# Designing a minibinder against a bacterial monooxygenase

Target, a bacterial monooxygenase: MYCVMWTYQVPAELTKPAIQKQFTEVADRYPGIPGLIRKYFGFTEDGTSVIGIYLWTSKAAADEFYSPEWIAGVTHRWGAAPVKNEWEVTVVAESAEGKLVIN

Starting binder: GRELTPEEEAEVEEIAEEAAEKQGGSKFKKEKELFKALLTKAFQNNADDLIAAIKKVKVTKAERDALIDKYAESGITEEDILVLLGYAKGPF

The two are predicted to dock like this:
């Protein structure tokens, strides 16, 4: 499994409630994306940034999704290039199910 | 570039509005207007295949690369083409 985090600076003209409404309105478009296991929509505690955290079945699936046009589109939308942080996921502990997934 | 016909202007507005809907509404109004300016360039260059690709849910790597090869030297930049193709693809 492979995890990717994108961090976006919040534009001065947008409020947290407005962005939260937008997150809710777009969330139903993520189910069915090939290789996407889960996505988290969030805010930093200081309110300066928004975060998308994606859990992928593979790095290849993530790389296919984050195409040059995807990056250009989000850069245009947010007014600046987002910051990427990524890592391999080798173990998952599912606390509610009491299970471990070892990759 | 040439003036758009009223029909072309209506299509630019329709494409931009549908893209904004896919992204959770028109909260980014400045970015929507900039996107419409890029769409206008595509119509002014009679780039029917690029316009058709913008309306697709997904374009292949081969389709994207072919459109860049065809139009990047004709008054539309590679960055403009990437924005046009990516803005309409849905949410971040």
């Amino acid at each position: 499994m492979y995890c990717v985090m994108w961090t976006y600076q919040v534009p001065a003209e947008l409020t947290k409630p407005a962005i939260q409404k937008q997150f809710t309105e777009v969330a139903d478009r993520y189910p069915g994306i090939p290789g996407l296991i889960r996505k988290y929509f969030g805010f930093t505690e200081d309110g300066t940034s928004v975060i998308g955290i994606y859990l992928w079945t593979s790095k290849a699936a993530a790389d296919e999704f984050y195409s040059p046009e995807w990056i250009a589109g989000v850069t245009h939308r947010w007014g600046a290039a987002p910051v990427k942080n990524e890592w391999e996921v080798t173990v998952v502990a599912e606390s509610a199910e009491g299970k471990l997934v070892i990759n | 570039g040439r003036e758009l016909t009223p029909e072309e202007e209506a299509e630019v507005e329709e494409i931009a509005e549908e893209a904004a809907e896919k992204q959770g509404g028109s909260k980014f109004k400045k970015e929507k207007e900039l996107f419409k300016a890029l769409l206008t360039k595509a119509f002014q260059n009679n780039a029917d295949d690029l316009i058709a690709a913008i309306k697709k849910v997904k374009v292949t790597k081969a389709e994207r690369d072919a459109l860049i090869d065809k139009y990047a030297e004709s008054g539309i930049t590679e960055e403009d083409i990437l924005v046009l193709l990516g803005y309409a693809k849905g949410p971040f």

All structures and effects here were computed, and none has been confirmed by experiment.

## 1. L34M

In the starting binder, L34 on helix 2 packed against target H76. Changing it to methionine was predicted to be very harmful. No reliable binding pose emerged, so the reason is uncertain, but a longer, more flexible chain may have filled leucine's space poorly.

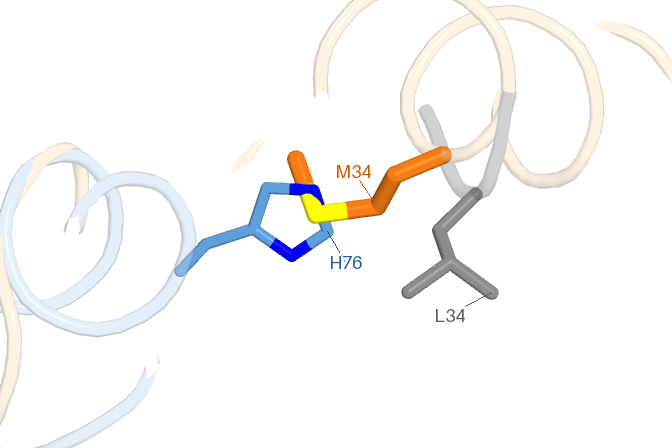
L34M near target H76, overlaid on the parent's pose, with the old side chain gray, the new one orange and target residues blue. Throughout, dashed lines are the polar contacts of just the one model drawn; some don't hold up in repeat predictions, and the text doesn't count them.

## 2. L85I

Binder L85, on helix 5, lay against target E69. With isoleucine there, predicted affinity increased, and this design became the parent sequence.

I85 still packed on E69. Elsewhere, binder F28, Y87 and F92 gained contacts with target E13, R77 and W70, respectively, while F92 left target F23 and W78 and binder E31 stopped packing on H76. Moving the side chain's branch closer to the backbone may have subtly reseated the binder.

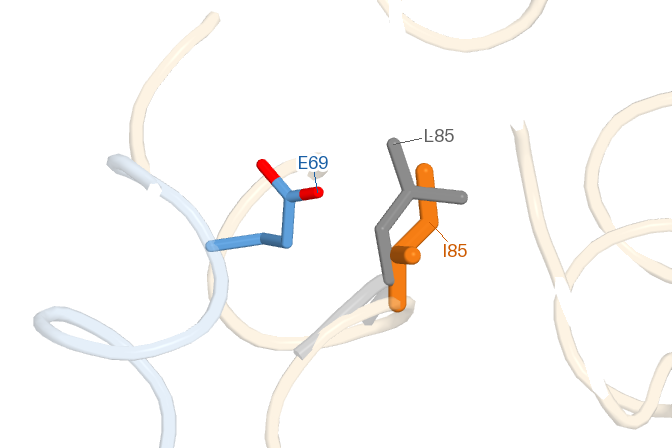
L85I beside target E69.

## 3. G24H

Binder G24, in the loop after helix 1, only grazed target Q22, E25 and V26. Histidine caused a large decrease in predicted affinity, and the complex could not be modelled with confidence. The loop probably needed glycine's small size or its access to backbone angles that other residues disfavor.

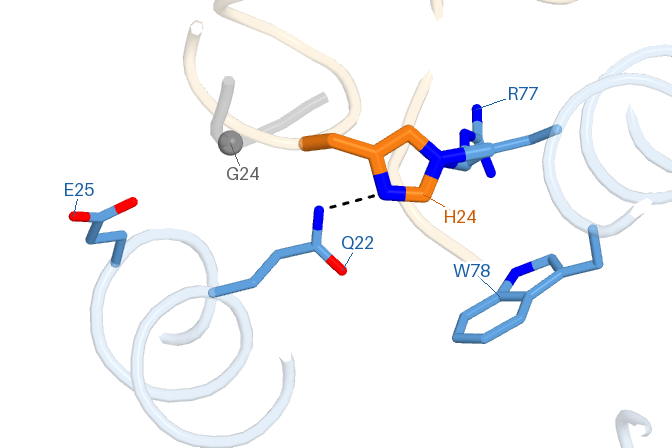
G24H with target Q22, E25, R77 and W78.

## 4. Y87L

On binder helix 5, Y87 rested against target H76 and R77. Replacing it with leucine was predicted to be harmless, though no improvement, and the parent sequence was kept.

L87 made no lasting contact with the target. Binder K89 gained a salt bridge to target E69, and a backbone hydrogen bond to target R29 shifted from binder K22 to G90. Such rearrangements may have offset the loss of the ring and of some nearby packing.

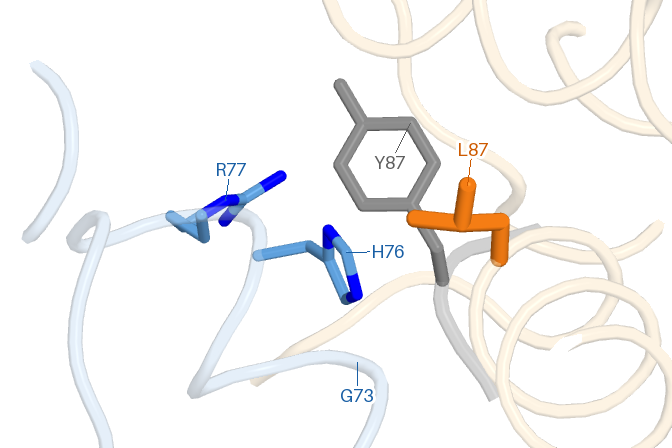
Y87L with target G73, H76 and R77.

## 5. L34Q

In the current parent sequence, binder L34 made only light contact with target H76. Predicted affinity decreased when it became glutamine.

Q34 actually packed on H76, but binder Y87 and P91 lost their packing on target R77 and R29. A closer local contact therefore did not guarantee a better design. Glutamine and methionine both lack leucine's compact, branched shape, which may have helped support helix 2.

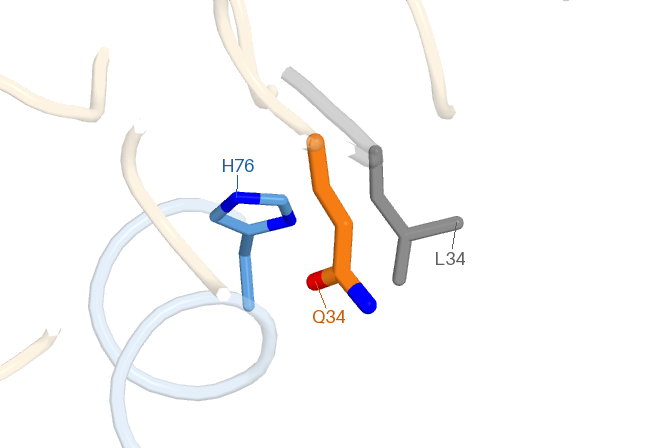
L34Q next to target H76.

## 6. L82M

Binder L82, on helix 5, sat against target P68 and E69. Methionine in its place was predicted to be harmful. M82 kept both contacts, but binder R64 no longer packed on P68. Leucine's particular shape may have let the two binder side chains share this patch.

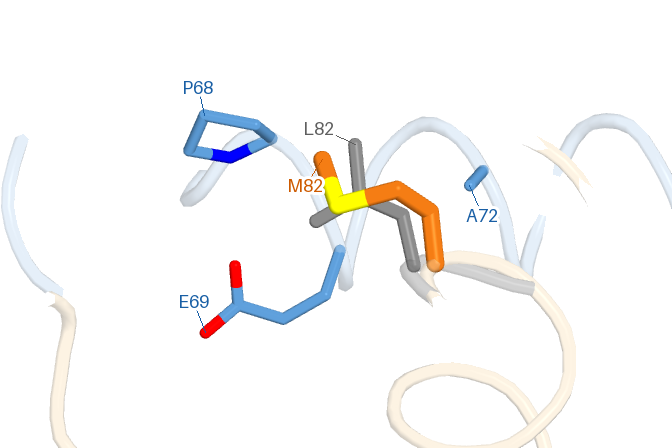
L82M with target P68, E69 and A72.

## 7. L82I

The same leucine, packed on target P68 and E69, was next changed to isoleucine. Predicted affinity fell sharply, and no dependable pose was found. Both replacements were hydrophobic and close to leucine in size, suggesting that this site selected for shape. The swap that suited position 85 did not transfer to position 82.

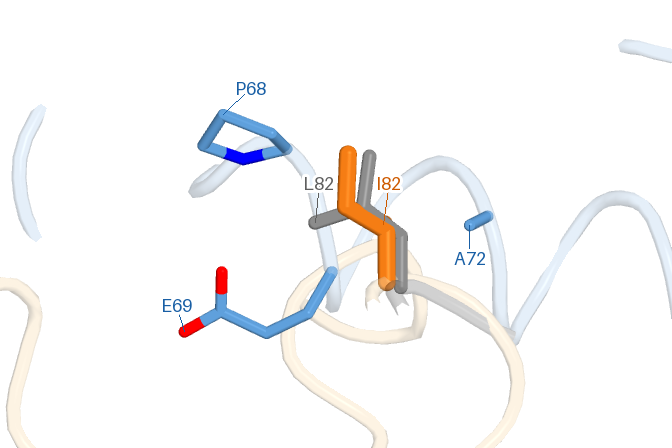
L82I overlaid on the parent's pose, with target P68, E69 and A72.

## 8. V59D

Binder V59 lay in a loop, just brushing target E69. Aspartate was predicted to be strongly harmful, leaving the binder's placement uncertain. A negative charge near E69 could have been repelled, and losing valine may also have weakened the binder's own hydrophobic packing.

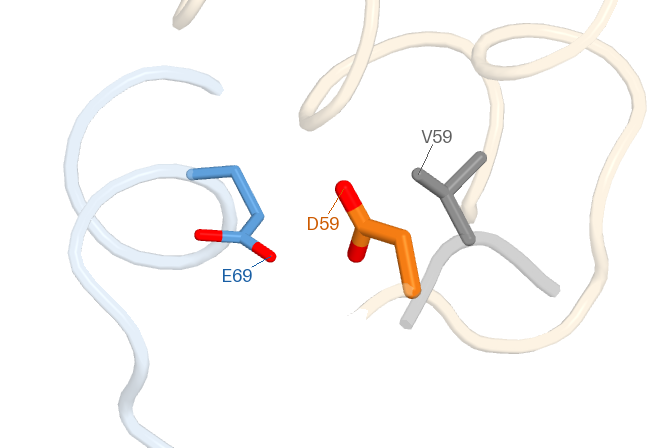
V59D near target E69.

## 9. R64K

From binder helix 4, R64 packed on target P68 and formed a salt bridge with target E69. The change to lysine brought a steep decrease in predicted affinity, with no convincing pose. Since lysine kept the positive charge, the site probably also depended on arginine's reach and its flat guanidinium group, which can donate several hydrogen bonds at once.

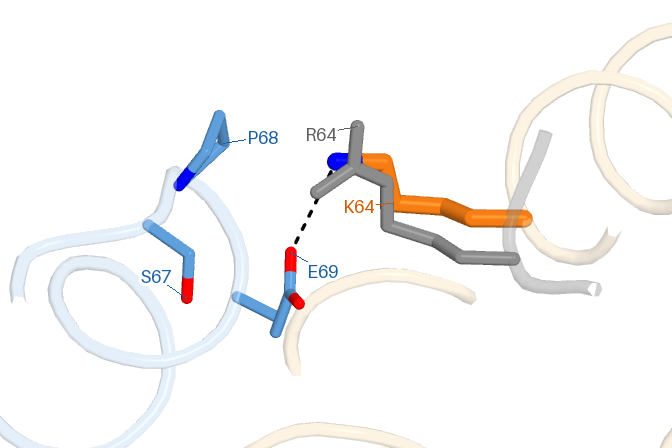
R64K with target S67, P68 and E69.

## 10. F35W

Binder F35, on helix 2, had only marginal contact with target H76. Tryptophan was predicted to be very harmful, and the design had no well-defined pose. So little target contact could hardly explain this, but the larger ring may have crowded the binder's own structure.

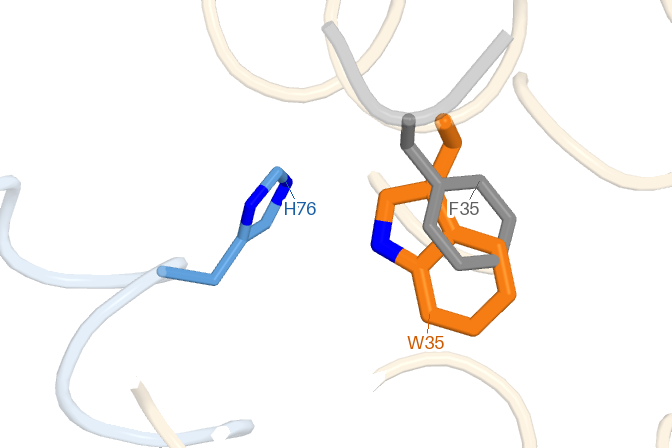
F35W near target H76, overlaid on the parent's pose.

## 11. F35H

Here binder F35, at the fringe of target H76, became histidine. Predicted affinity decreased, although a pose was retained.

H35 remained just within reach of H76, while binder P91 and F92 lost packing on target R29 and W70. A smaller, more polar ring may have been an imperfect support for the surrounding structure, with effects felt farther away.

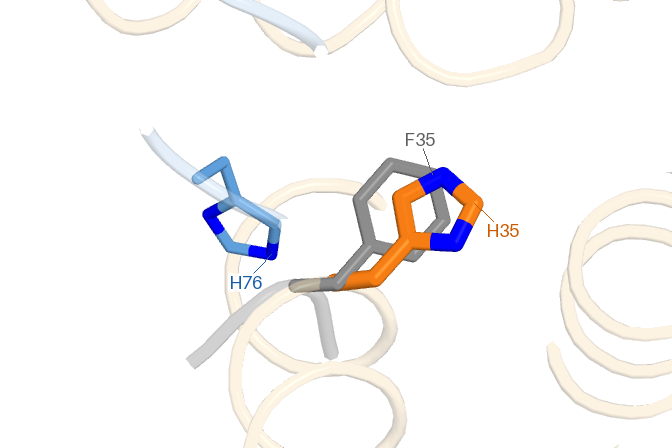
F35H beside target H76.

## 12. F35L

Leucine was also tried in place of binder F35 and its glancing contact with target H76. A large drop in predicted affinity followed, and no trustworthy pose remained. Taken together, the three changes suggested a need for a flat, nonpolar ring of phenylalanine's size, with histidine the least disruptive substitute.

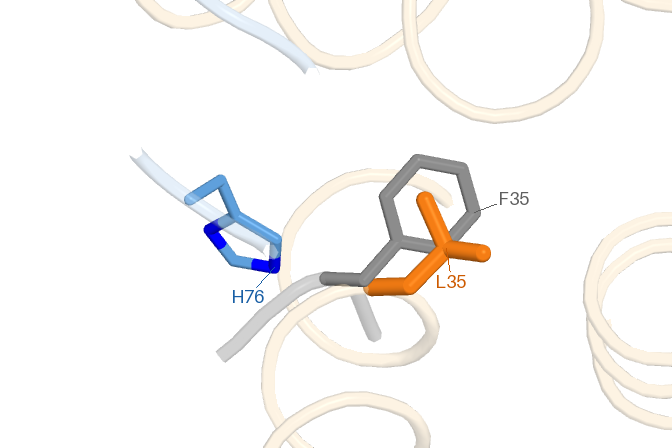
F35L next to target H76.

## 13. E31P

Binder E31, near the start of helix 2, made a backbone hydrogen bond to target H76 and a salt bridge with target R77. Proline was predicted to be very helpful, and this design, which also carried L85I, became the parent sequence.

P31 kept the hydrogen bond and packed against R77 in place of the salt bridge. Binder F28 moved off target E13 and onto W78, while binder P91 and F92 each lost a contact, with target R29 and Y30. Proline is often well tolerated in a helix's first turn. Here it may have stiffened the backbone while offering a nonpolar surface to the arginine's long side chain.

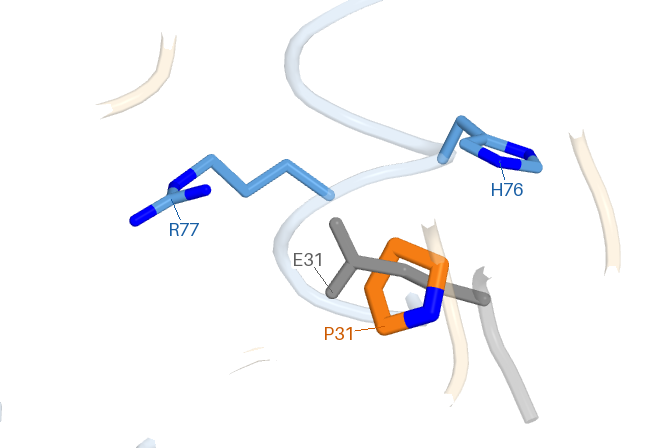
E31P with target H76 and R77.

## 14. I85F

Binder I85, introduced in design 2, packed on target E69. With phenylalanine, predicted affinity decreased greatly and the binder could not be confidently placed. Leucine and isoleucine had both fitted here, so the aromatic ring was probably too bulky.

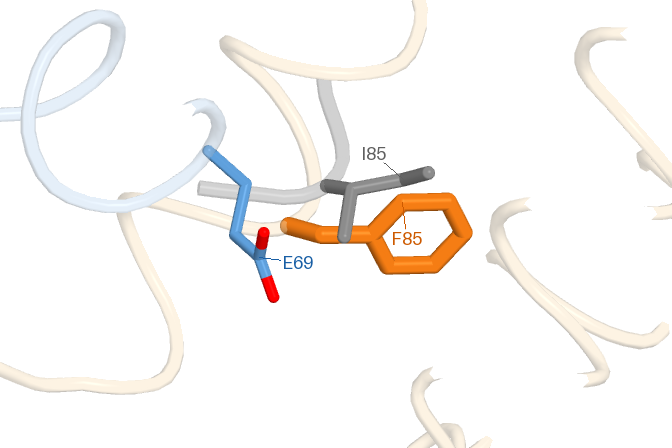
I85F beside target E69.

## 15. K27E

In the loop before helix 2, binder K27 leaned on target A18. Reversing its charge with glutamate was predicted to be helpful, and the design became the parent sequence.

E27 kept the A18 contact, and neighboring binder F28 gained packing on target I19. A negative charge may have been more compatible with nearby target K21, although no salt bridge appeared, so this explanation remained tentative.

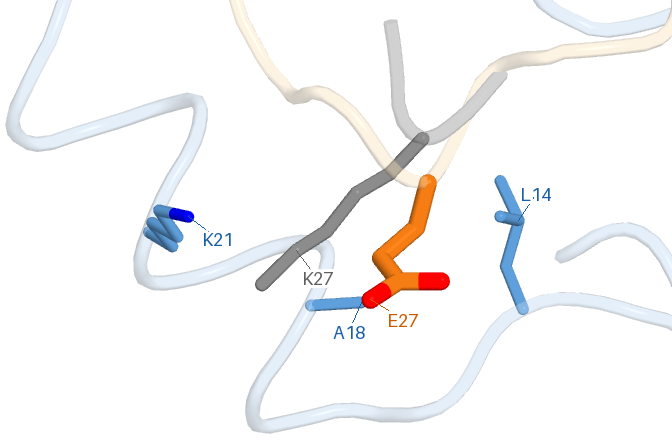
K27E with target L14, A18 and K21.

## 16. E21G

Binder E21, on helix 1, made a backbone hydrogen bond to target R29. Glycine left predicted affinity essentially unchanged, and the change was not kept. G21 preserved the bond, which needed no binder side chain. Binder P91 lost a backbone hydrogen bond to target W70, at no apparent cost.

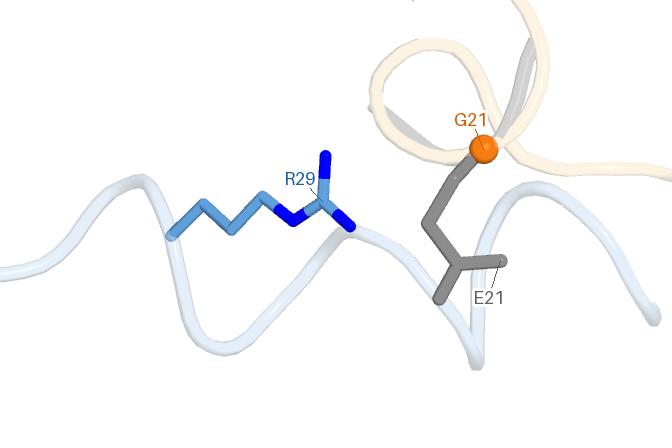
E21G near target R29.

## What the predictions favored

The best was design 15, carrying L85I+E31P+K27E. It had a confidently modelled interface and much higher predicted affinity than the starting binder.

Final binder: GRELTPEEEAEVEEIAEEAAEKQGGSEFKKPKELFKALLTKAFQNNADDLIAAIKKVKVTKAERDALIDKYAESGITEEDILVLIGYAKGPF

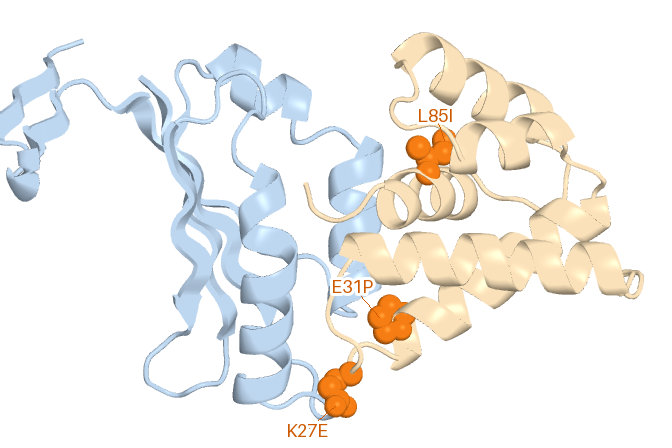
The final complex, with the target pale blue, the binder pale orange and the side chains changed by L85I+E31P+K27E as orange spheres.

Around target H76 and R77, the predictions favored proline at binder position 31, which packed on both. Binder Q23 and G24 hydrogen-bonded to R77, and V83 covered target A72 and H76. In the adjoining loop, glutamate was preferred to lysine at binder position 27. Binder F28 spanned target L14, I19, Q22, R77 and W78, and the terminal P91 and F92 lay against target V26, R29 and Y30, although these three binder residues were never varied.

Around target P68 and E69, the predictions favored precise side-chain shapes on the binder: arginine at 64, leucine at 82 and isoleucine at 85. Binder G24, L34, F35 and V59 were best left alone despite their slight target contact, whereas Y87 and E21 each tolerated a replacement.

The predictions argued against added bulk at binder positions 24, 35 and 85, a negative charge at 59 near target E69, and even seemingly conservative swaps at 34, 64 and 82.